The starting design was an antibody Fv directed at a DNA-binding NtrC family response regulator from Microcella.

Starting design: VH: QVQLVQSGAEVKKPGASVKVSCKAFGYIFTKLHIHWVRQAPGQGLEWVGWINPRSGRTRYAQKFQGRVTMTRDTSISTAYMELSRLRSDDTAVYYCARGPRYSGTYALAYWGQGTMVTVSS VL: DIQMTQSPSSVSASVGDRVTIACQASQSIDDDLNWYQQRPGKAPQLLIYKASNLQSGVPSRFSGSGSGTDFTLTINSLQPEDFATYYCQQSDYKSQTFGGGTKLEIK

Target: MTAPEGSLATVLIADDDALVRGVLRMALSRAGYDVVEAADAPTAIAAAAEHSPRVVVLDINMPGGTLPETLRALRAQHPAIAVLVLSGESNAPRNLEGPLADFARKPIELDDLLDRVQRLVDPVTDPQ

The predicted pose of the binder on its target:
Amino acid sequence: MTAPEGSLATVLIADDDALVRGVLRMALSRAGYDVVEAADAPTAIAAAAEHSPRVVVLDINMPGGTLPETLRALRAQHPAIAVLVLSGESNAPRNLEGPLADFARKPIELDDLLDRVQRLVDPVTDPQ
Amino acid sequence: QVQLVQSGAEVKKPGASVKVSCKAFGYIFTKLHIHWVRQAPGQGLEWVGWINPRSGRTRYAQKFQGRVTMTRDTSISTAYMELSRLRSDDTAVYYCARGPRYSGTYALAYWGQGTMVTVSS
Amino acid sequence: DIQMTQSPSSVSASVGDRVTIACQASQSIDDDLNWYQQRPGKAPQLLIYKASNLQSGVPSRFSGSGSGTDFTLTINSLQPEDFATYYCQQSDYKSQTFGGGTKLEIK
Repeated sequence: MTAPEGSLATVLIADDDALVRGVLRMALSRAGYDVVEAADAPTAIAAAAEHSPRVVVLDINMPGGTLPETLRALRAQHPAIAVLVLSGESNAPRNLEGPLADFARKPIELDDLLDRVQRLVDPVTDPQ
Repeated sequence: QVQLVQSGAEVKKPGASVKVSCKAFGYIFTKLHIHWVRQAPGQGLEWVGWINPRSGRTRYAQKFQGRVTMTRDTSISTAYMELSRLRSDDTAVYYCARGPRYSGTYALAYWGQGTMVTVSS
Repeated sequence: DIQMTQSPSSVSASVGDRVTIACQASQSIDDDLNWYQQRPGKAPQLLIYKASNLQSGVPSRFSGSGSGTDFTLTINSLQPEDFATYYCQQSDYKSQTFGGGTKLEIK
């Protein structure tokens, strides 16, 4: 899947659950994003290198790598890449604060997903 | 500095409506939700709802469904809360509030000064 | 419907004391718990978000702990400005529920 022209931004969905990816893809595509998908950490890293997404929607429990390893690899190529981490568990990583990171629990309401992705695409620039 | 400035106090009769404004300063208004919270005299805090200023989407507490409408005007960075069919137990200070700069939490980091709404016959 | 129960409803304490305030949720809310301070006649001010994260500008004598259903706000070495009412709050995308408040009074 190549990055379409004229979109709001490219978003990578990295989740090993095909049903979750399908629901998220449909919501993001309808909102005007170009969507790329990956089912494991190595594929997500490769897709990010190829497509240069602005935001990665990243499952915390994805095969092929730990969250810290995957984040490090993504940011080594794309220091400004933003990440929305989704988890079925309450264990949020403590270093997910800042303009380039966010965390939400599954299941996420689709309006909540869209709000978070939009903020990450165009982060808040408060004076402080 | 982030600042939320609300409209002045209102005195209303039962059955009327009130519209409270909340003007945002010091940040890009469309980036973060505006929440409304009220506090009756001598009572605790009660969430009324939120609005996403970018999309205009809202969520209201069940207690207020059908009586509250939240809107915004992005050209003047202002959110509004309208409460209709007022009753004496709607007498409260109404606050607008905004979350923290980077958090995906719905905590309320910045608060307006409050607007006293008094409903009396 | 999530219910938030604060205890105690009031506390008398002296400057320099260590005070703890408890908040209990009727079901697990993970770490979606915030703490606020409200001085008489003023708007609330955020102290702690996500159970344990100190809001910018809040003194380090304030701390929060807990997850699931049981949460605690701790004030070490109480100062005169800390005499106020404290509220916990469950918050997420769908709903917000405040506790009933704890009034901290000078002894």

Binder residues are prefixed HC (heavy chain) or LC (light chain), and unprefixed residues belong to the target. Numbering is sequential along each chain and follows no antibody scheme. All structures and binding outcomes here were predicted computationally, and none was measured.

The Fv sat across a largely acidic surface. HC R59, HC R57, HC K31 and HC R98 formed salt bridges with E109, D115, D122 and D126, respectively, while HC H33 and HC N52 hydrogen bonded to D115 in a target helix. CDR-H3 reached toward P99 and D102, and aspartates in CDR-L1 paired with R94 and R105. Each design was compared with the reference, the best design up to that point.

## Design 1: HC H33W

According to the prediction, the HC H33W variant bound worse than the reference. The CDR-H1 histidine had hydrogen bonded to both D115 and R119. The variant could not be placed reliably, so its contacts were unknown, but tryptophan may have been too bulky for this polar site. The histidine stayed.

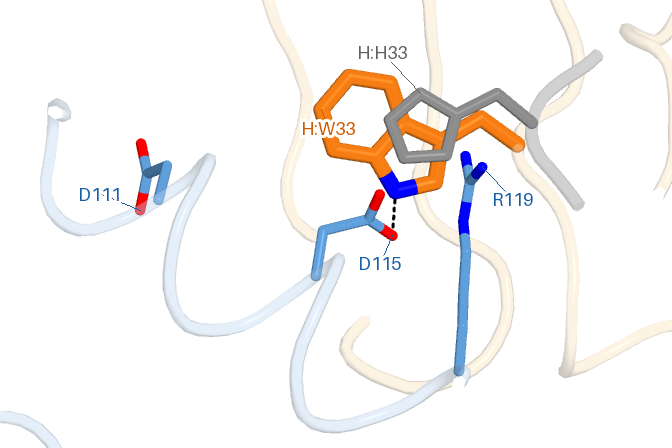
HC H33W is shown with D111, D115 and R119, the old side chain in gray, the new one in orange and target residues in blue. Throughout, dashed lines are the polar contacts of just the one model drawn; some don't hold up in repeat predictions, and the text doesn't count them.

## Design 2: HC S103N and LC I29Q

Predicted affinity declined with HC S103N and LC I29Q, and neither was kept. HC S103 in CDR-H3 had only grazed D102, as LC I29 in CDR-L1 had grazed R105. No dependable structure emerged, and these marginal contacts did not explain the decline.

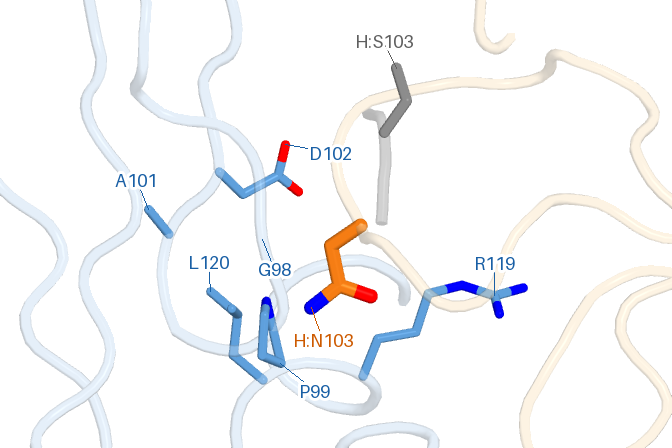
HC S103N is shown with P99, D102, R119 and L120.

## Design 3: HC S103P

With HC S103P, modelled binding improved, and this design became the reference. Where serine had brushed D102, proline rested against P99, D102 and R119. The backbones of HC R101 and HC Y102 gained hydrogen bonds to R119, which HC L32 now also touched. HC K31 lost its hydrogen bond to the D122 backbone, and LC D30 its packing against R105. Proline restricts backbone rotation, so it plausibly held CDR-H3 in a shape suited to R119 while adding nonpolar contact.

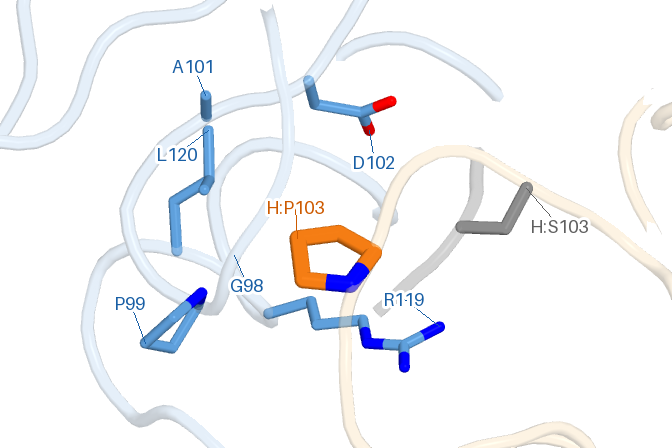
HC S103P is shown among P99, D102, R119 and L120.

## Design 4: HC P103A

Carrying HC P103A, the Fv was predicted to be a far weaker binder, and proline was retained. The ring had touched P99, D102 and R119, whereas the alanine variant had no trustworthy placement. Alanine is also nonpolar, which suggested that the ring's shape or rigidity mattered more than nonpolarity alone.

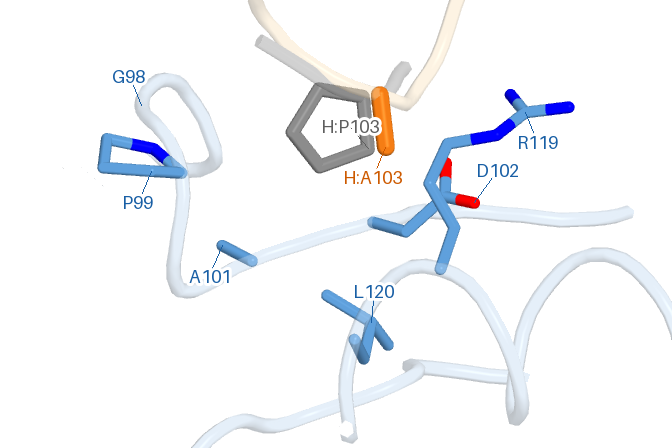
HC P103A is shown with P99, D102 and R119.

## Design 5: HC W50P and HC G104Q

The variant with HC W50P and HC G104Q was computed to bind far worse and was dropped. In CDR-H2, HC W50 had lightly touched D115, and proline made no lasting contact. In CDR-H3, glutamine exchanged glycine's backbone hydrogen bond to D102 for bonds to the L96 and G98 backbones and contact with E97. The HC R101 backbone bond to R119 disappeared. A displaced loop or the loss of a tryptophan supporting the antibody's fold could have been responsible.

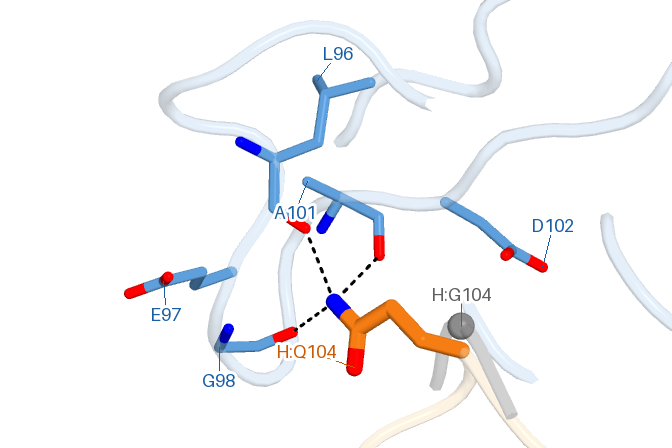
HC G104Q is shown with L96, E97, G98 and D102.

## Design 6: HC L32V and HC R59N

Expected affinity fell steeply with HC L32V and HC R59N, leaving the reference unchanged. The CDR-H1 leucine had touched R119 and V124, but the shorter valine reached only V124. In CDR-H2, neutral asparagine gave up the salt bridge to E109. HC R101 lost its backbone bond to R119, although HC Y110 gained a hydrogen bond to D126. The missing charge pair was a plausible cause, but this design could not separate the two mutations.

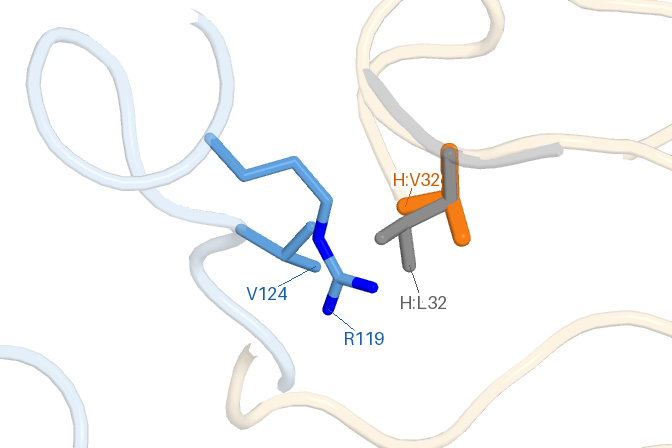
HC L32V is shown beside R119 and V124.

## Design 7: HC P103E

For HC P103E, predicted binding deteriorated sharply, so proline again remained. No reliable model showed what replaced its contacts with P99, D102 and R119. Like serine and alanine, glutamate lacks the constraining ring, and its charge may also have been unwelcome near D102.

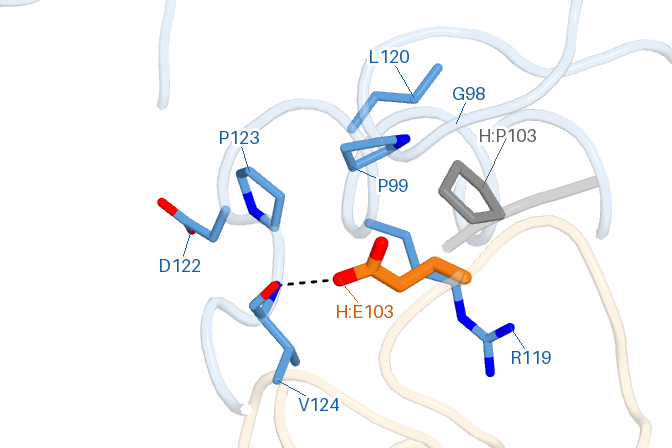
HC P103E is shown with P99, R119, L120 and D122.

## Design 8: LC S28Y and LC D30L

With LC S28Y and LC D30L in CDR-L1, the Fv was modelled as a weaker binder, and both were discarded. Serine had made no persistent contact, while tyrosine lay against S90 and hydrogen bonded to N91. Leucine touched N91 and F103 but sacrificed the aspartate's salt bridge to R105. The HC R101 backbone bond to R119 was also lost. The new packing apparently did not repay these polar losses.

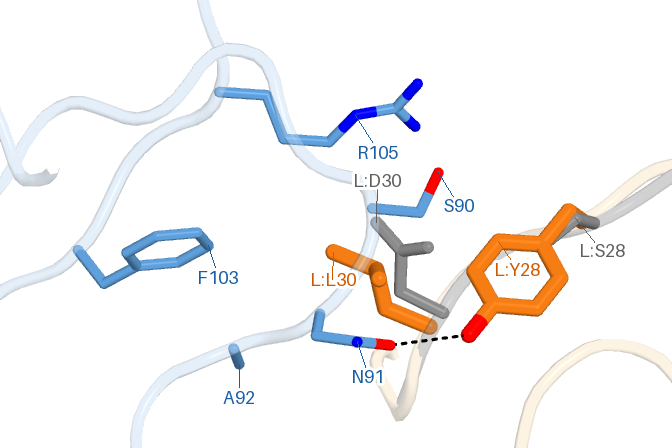
LC S28Y and LC D30L are shown with S90, N91, F103 and R105.

## Design 9: HC R54Y and LC Y93R

According to the prediction, the variant combining HC R54Y and LC Y93R bound far worse, and the reference stood. HC R54 in CDR-H2 had leaned on Q118. LC Y93 in CDR-L3 had lain across D111, D112 and D115, hydrogen bonding to D115 and the D111 backbone. The variant's placement was uncertain, and neither mutation could be singled out, but offering arginine to an acidic patch evidently guaranteed nothing.

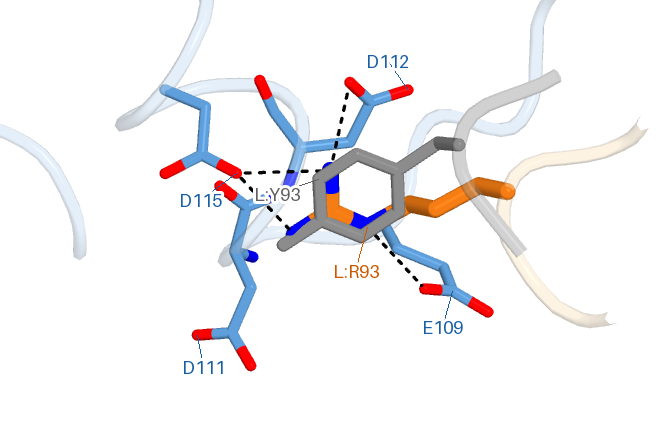
LC Y93R is shown with E109, D111, D112 and D115.

## Design 10: HC G104N

Computed affinity declined with HC G104N, so glycine stayed. Asparagine touched D102 and bonded to the L96 backbone, but glycine's backbone bond to D102 was lost, as was that from HC R101 to R119. The glutamine design had shown the same losses, suggesting that an amide side chain here disturbed the loop.

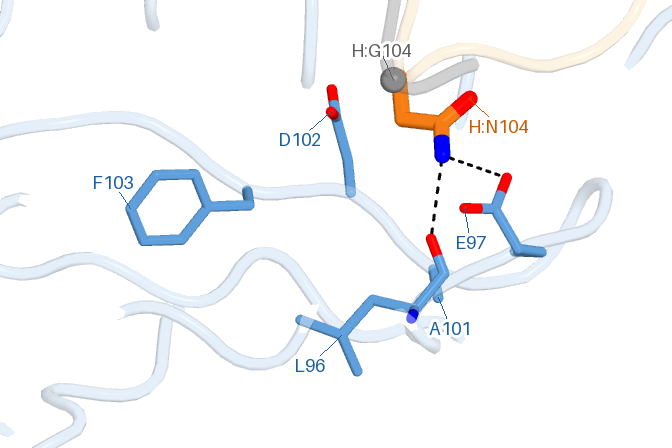
HC G104N is shown with L96, E97 and D102.

## Design 11: HC R101P

For HC R101P, the predicted result was improved binding, and it joined HC S103P in the reference. This CDR-H3 arginine had touched V124, D126 and Q128 and bonded to the D126 backbone. Proline kept the packing against V124 and D126 and the backbone bond to R119, while HC Y110 gained packing and a hydrogen bond with D126. The long charged side chain thus seemed dispensable, and proline may have steadied the loop.

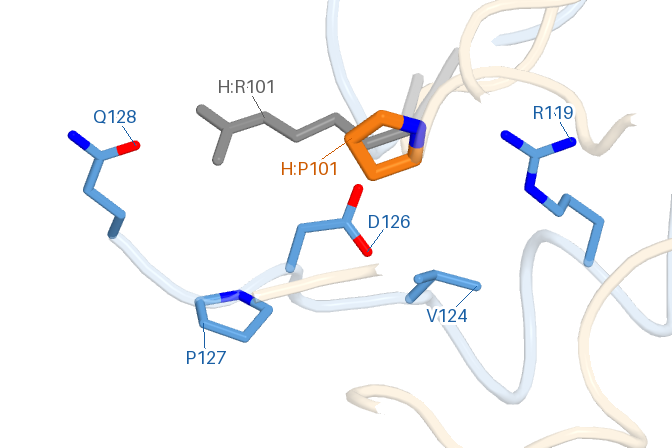
HC R101P is shown with R119, V124, D126 and Q128.

## Design 12: HC L32V and HC G99L

Carrying HC L32V and HC G99L, the Fv was predicted to be a stronger binder, and both entered the reference. Valine again kept V124 and released R119, but the new CDR-H3 leucine pressed against R119, where glycine had made no stable contact. HC T105 gained a backbone bond to R119, HC Y27 contact with V124, and LC D30 a salt bridge to R94. HC P103 and HC G104 lost their contacts with D102, and HC Y106 its bond to D112. The smaller valine may have made room for leucine, though neither mutation was tested alone.

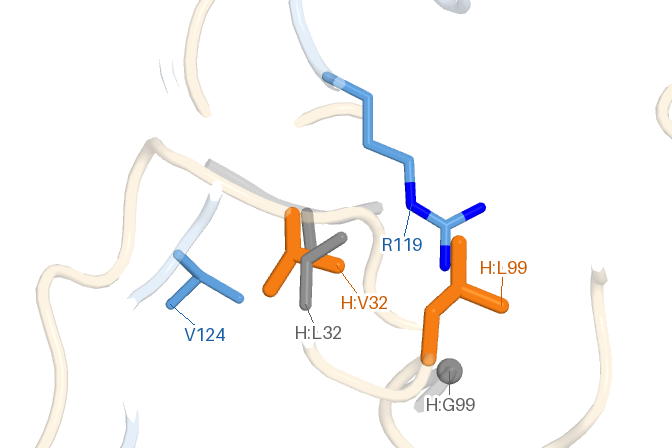
HC L32V and HC G99L are shown with R119 and V124.

## Design 13: HC R57Y

Modelled affinity dropped markedly with HC R57Y, which was rejected. The CDR-H2 arginine had formed salt bridges with D111 and D115, whereas tyrosine preserved only packing against D111. HC Y106 regained its bond to D112, but HC L99 lost its contact with R119, LC D30 its bridge to R94, and LC Y93 its bond to D115. Positive charge here appeared to anchor the wider interface.

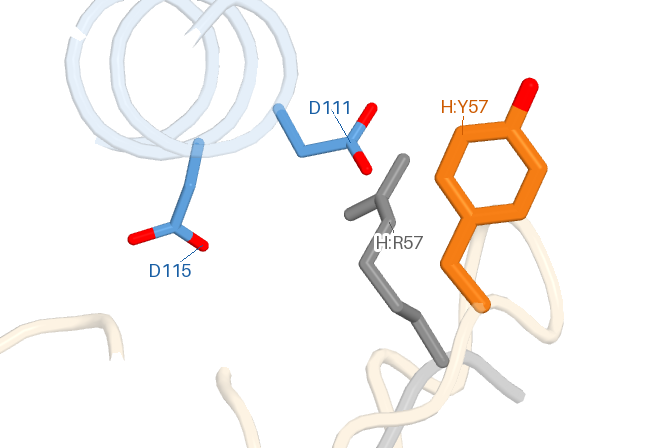
HC R57Y is shown beside D111 and D115.

## Design 14: HC R59G

With HC R59G, predicted binding deteriorated, and arginine was retained. Glycine removed the salt bridge to E109, and a new hydrogen bond from LC Y93 to the D112 backbone apparently did not compensate. This single mutation supported the inference that losing the same bridge had hurt the HC R59N design.

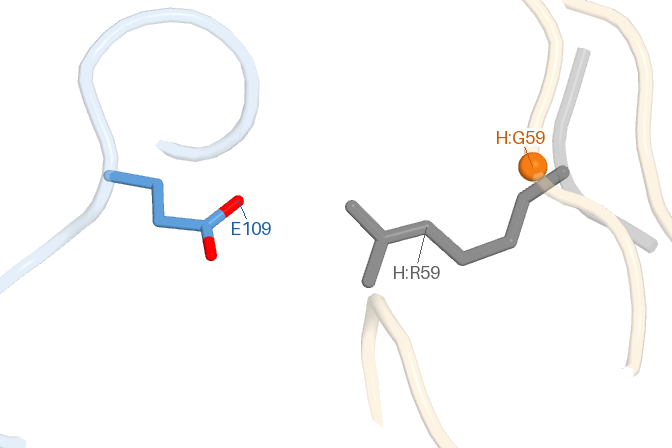
HC R59G is shown beside E109.

## Design 15: HC P101K and LC Y93H

Bearing HC P101K and LC Y93H, the Fv was expected to bind about as well as the reference, which therefore stayed. Lysine kept contact with V124 but not D126. Histidine preserved tyrosine's packing against D111, D112 and D115 and its bond to D115, losing the bond to the D111 backbone. LC K94 no longer lay against E109. Both mutations seemed tolerable, although opposing effects could have cancelled.

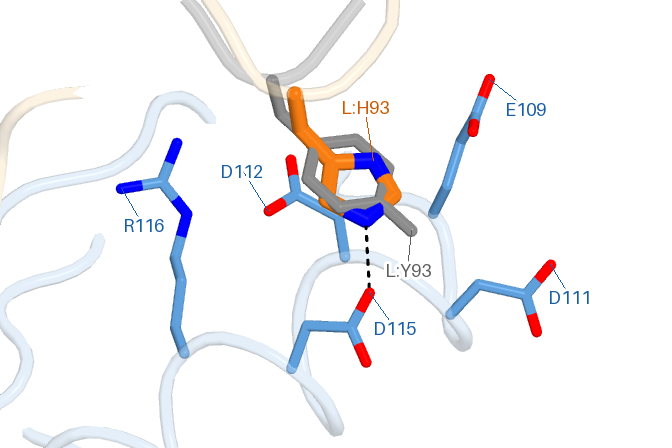
LC Y93H is shown with D111, D112 and D115.

## Design 16: HC Y106A and LC Y93H

The variant with HC Y106A and LC Y93H was predicted to bind worse and was not kept. HC Y106 in CDR-H3 had skimmed D112, R116 and R119, while alanine made no consistent contact. Histidine touched D111 and D112 and bonded to D115, but lacked tyrosine's packing against D115 and bond to the D111 backbone. LC D30 lost its bridge to R94. Because histidine had been tolerated alongside another mutation, HC Y106A was the likelier cause, perhaps by removing support for the loop.

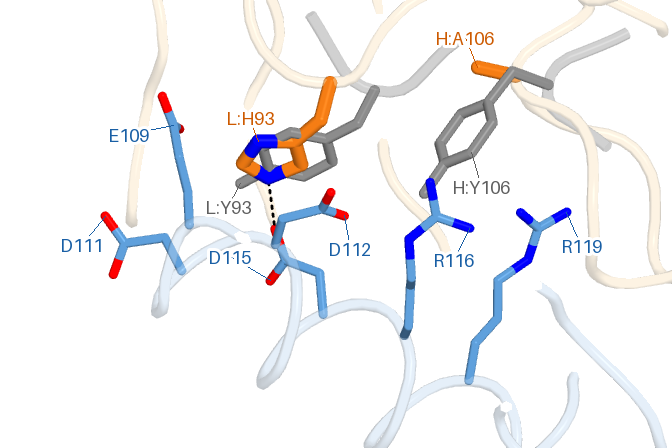
LC Y93H and HC Y106A are shown with D111, D112, D115, R116 and R119.

## The resulting interface

The best design overall was design 12, carrying HC L32V, HC G99L, HC R101P and HC S103P. It was predicted to bind far better than the starting design, with a confidently modelled interface.

Final design: VH: QVQLVQSGAEVKKPGASVKVSCKAFGYIFTKVHIHWVRQAPGQGLEWVGWINPRSGRTRYAQKFQGRVTMTRDTSISTAYMELSRLRSDDTAVYYCARLPPYPGTYALAYWGQGTMVTVSS VL: DIQMTQSPSSVSASVGDRVTIACQASQSIDDDLNWYQQRPGKAPQLLIYKASNLQSGVPSRFSGSGSGTDFTLTINSLQPEDFATYYCQQSDYKSQTFGGGTKLEIK

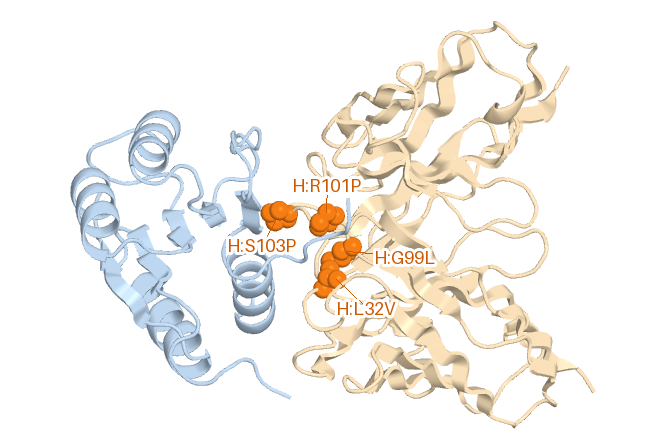
The final complex is shown with the target in pale blue, the binder in pale orange and side chains that differ from the start as orange spheres.

The predictions favored complementary charge, with HC R57 facing D111 and D115, HC R59 facing E109 and, less certainly, LC D30 facing R94 and R105. HC K31 and HC R98 also formed salt bridges but were never varied. Around D115, the preferred side chains were rings able to hydrogen bond: HC H33 and LC Y93, with histidine a possible substitute for the latter.

The predicted gains centered on R119 and V124. Proline was strongly preferred at HC 103, where it finally rested against L100 and L120, and proline was helpful but apparently replaceable at HC 101. HC L99 and HC V32 together supplied nonpolar packing, while the CDR-H3 backbone hydrogen bonded to R119. The predictions argued against removing the HC 57 and HC 59 charges, placing tryptophan at HC 33, enlarging HC G104 and, probably, trimming HC Y106.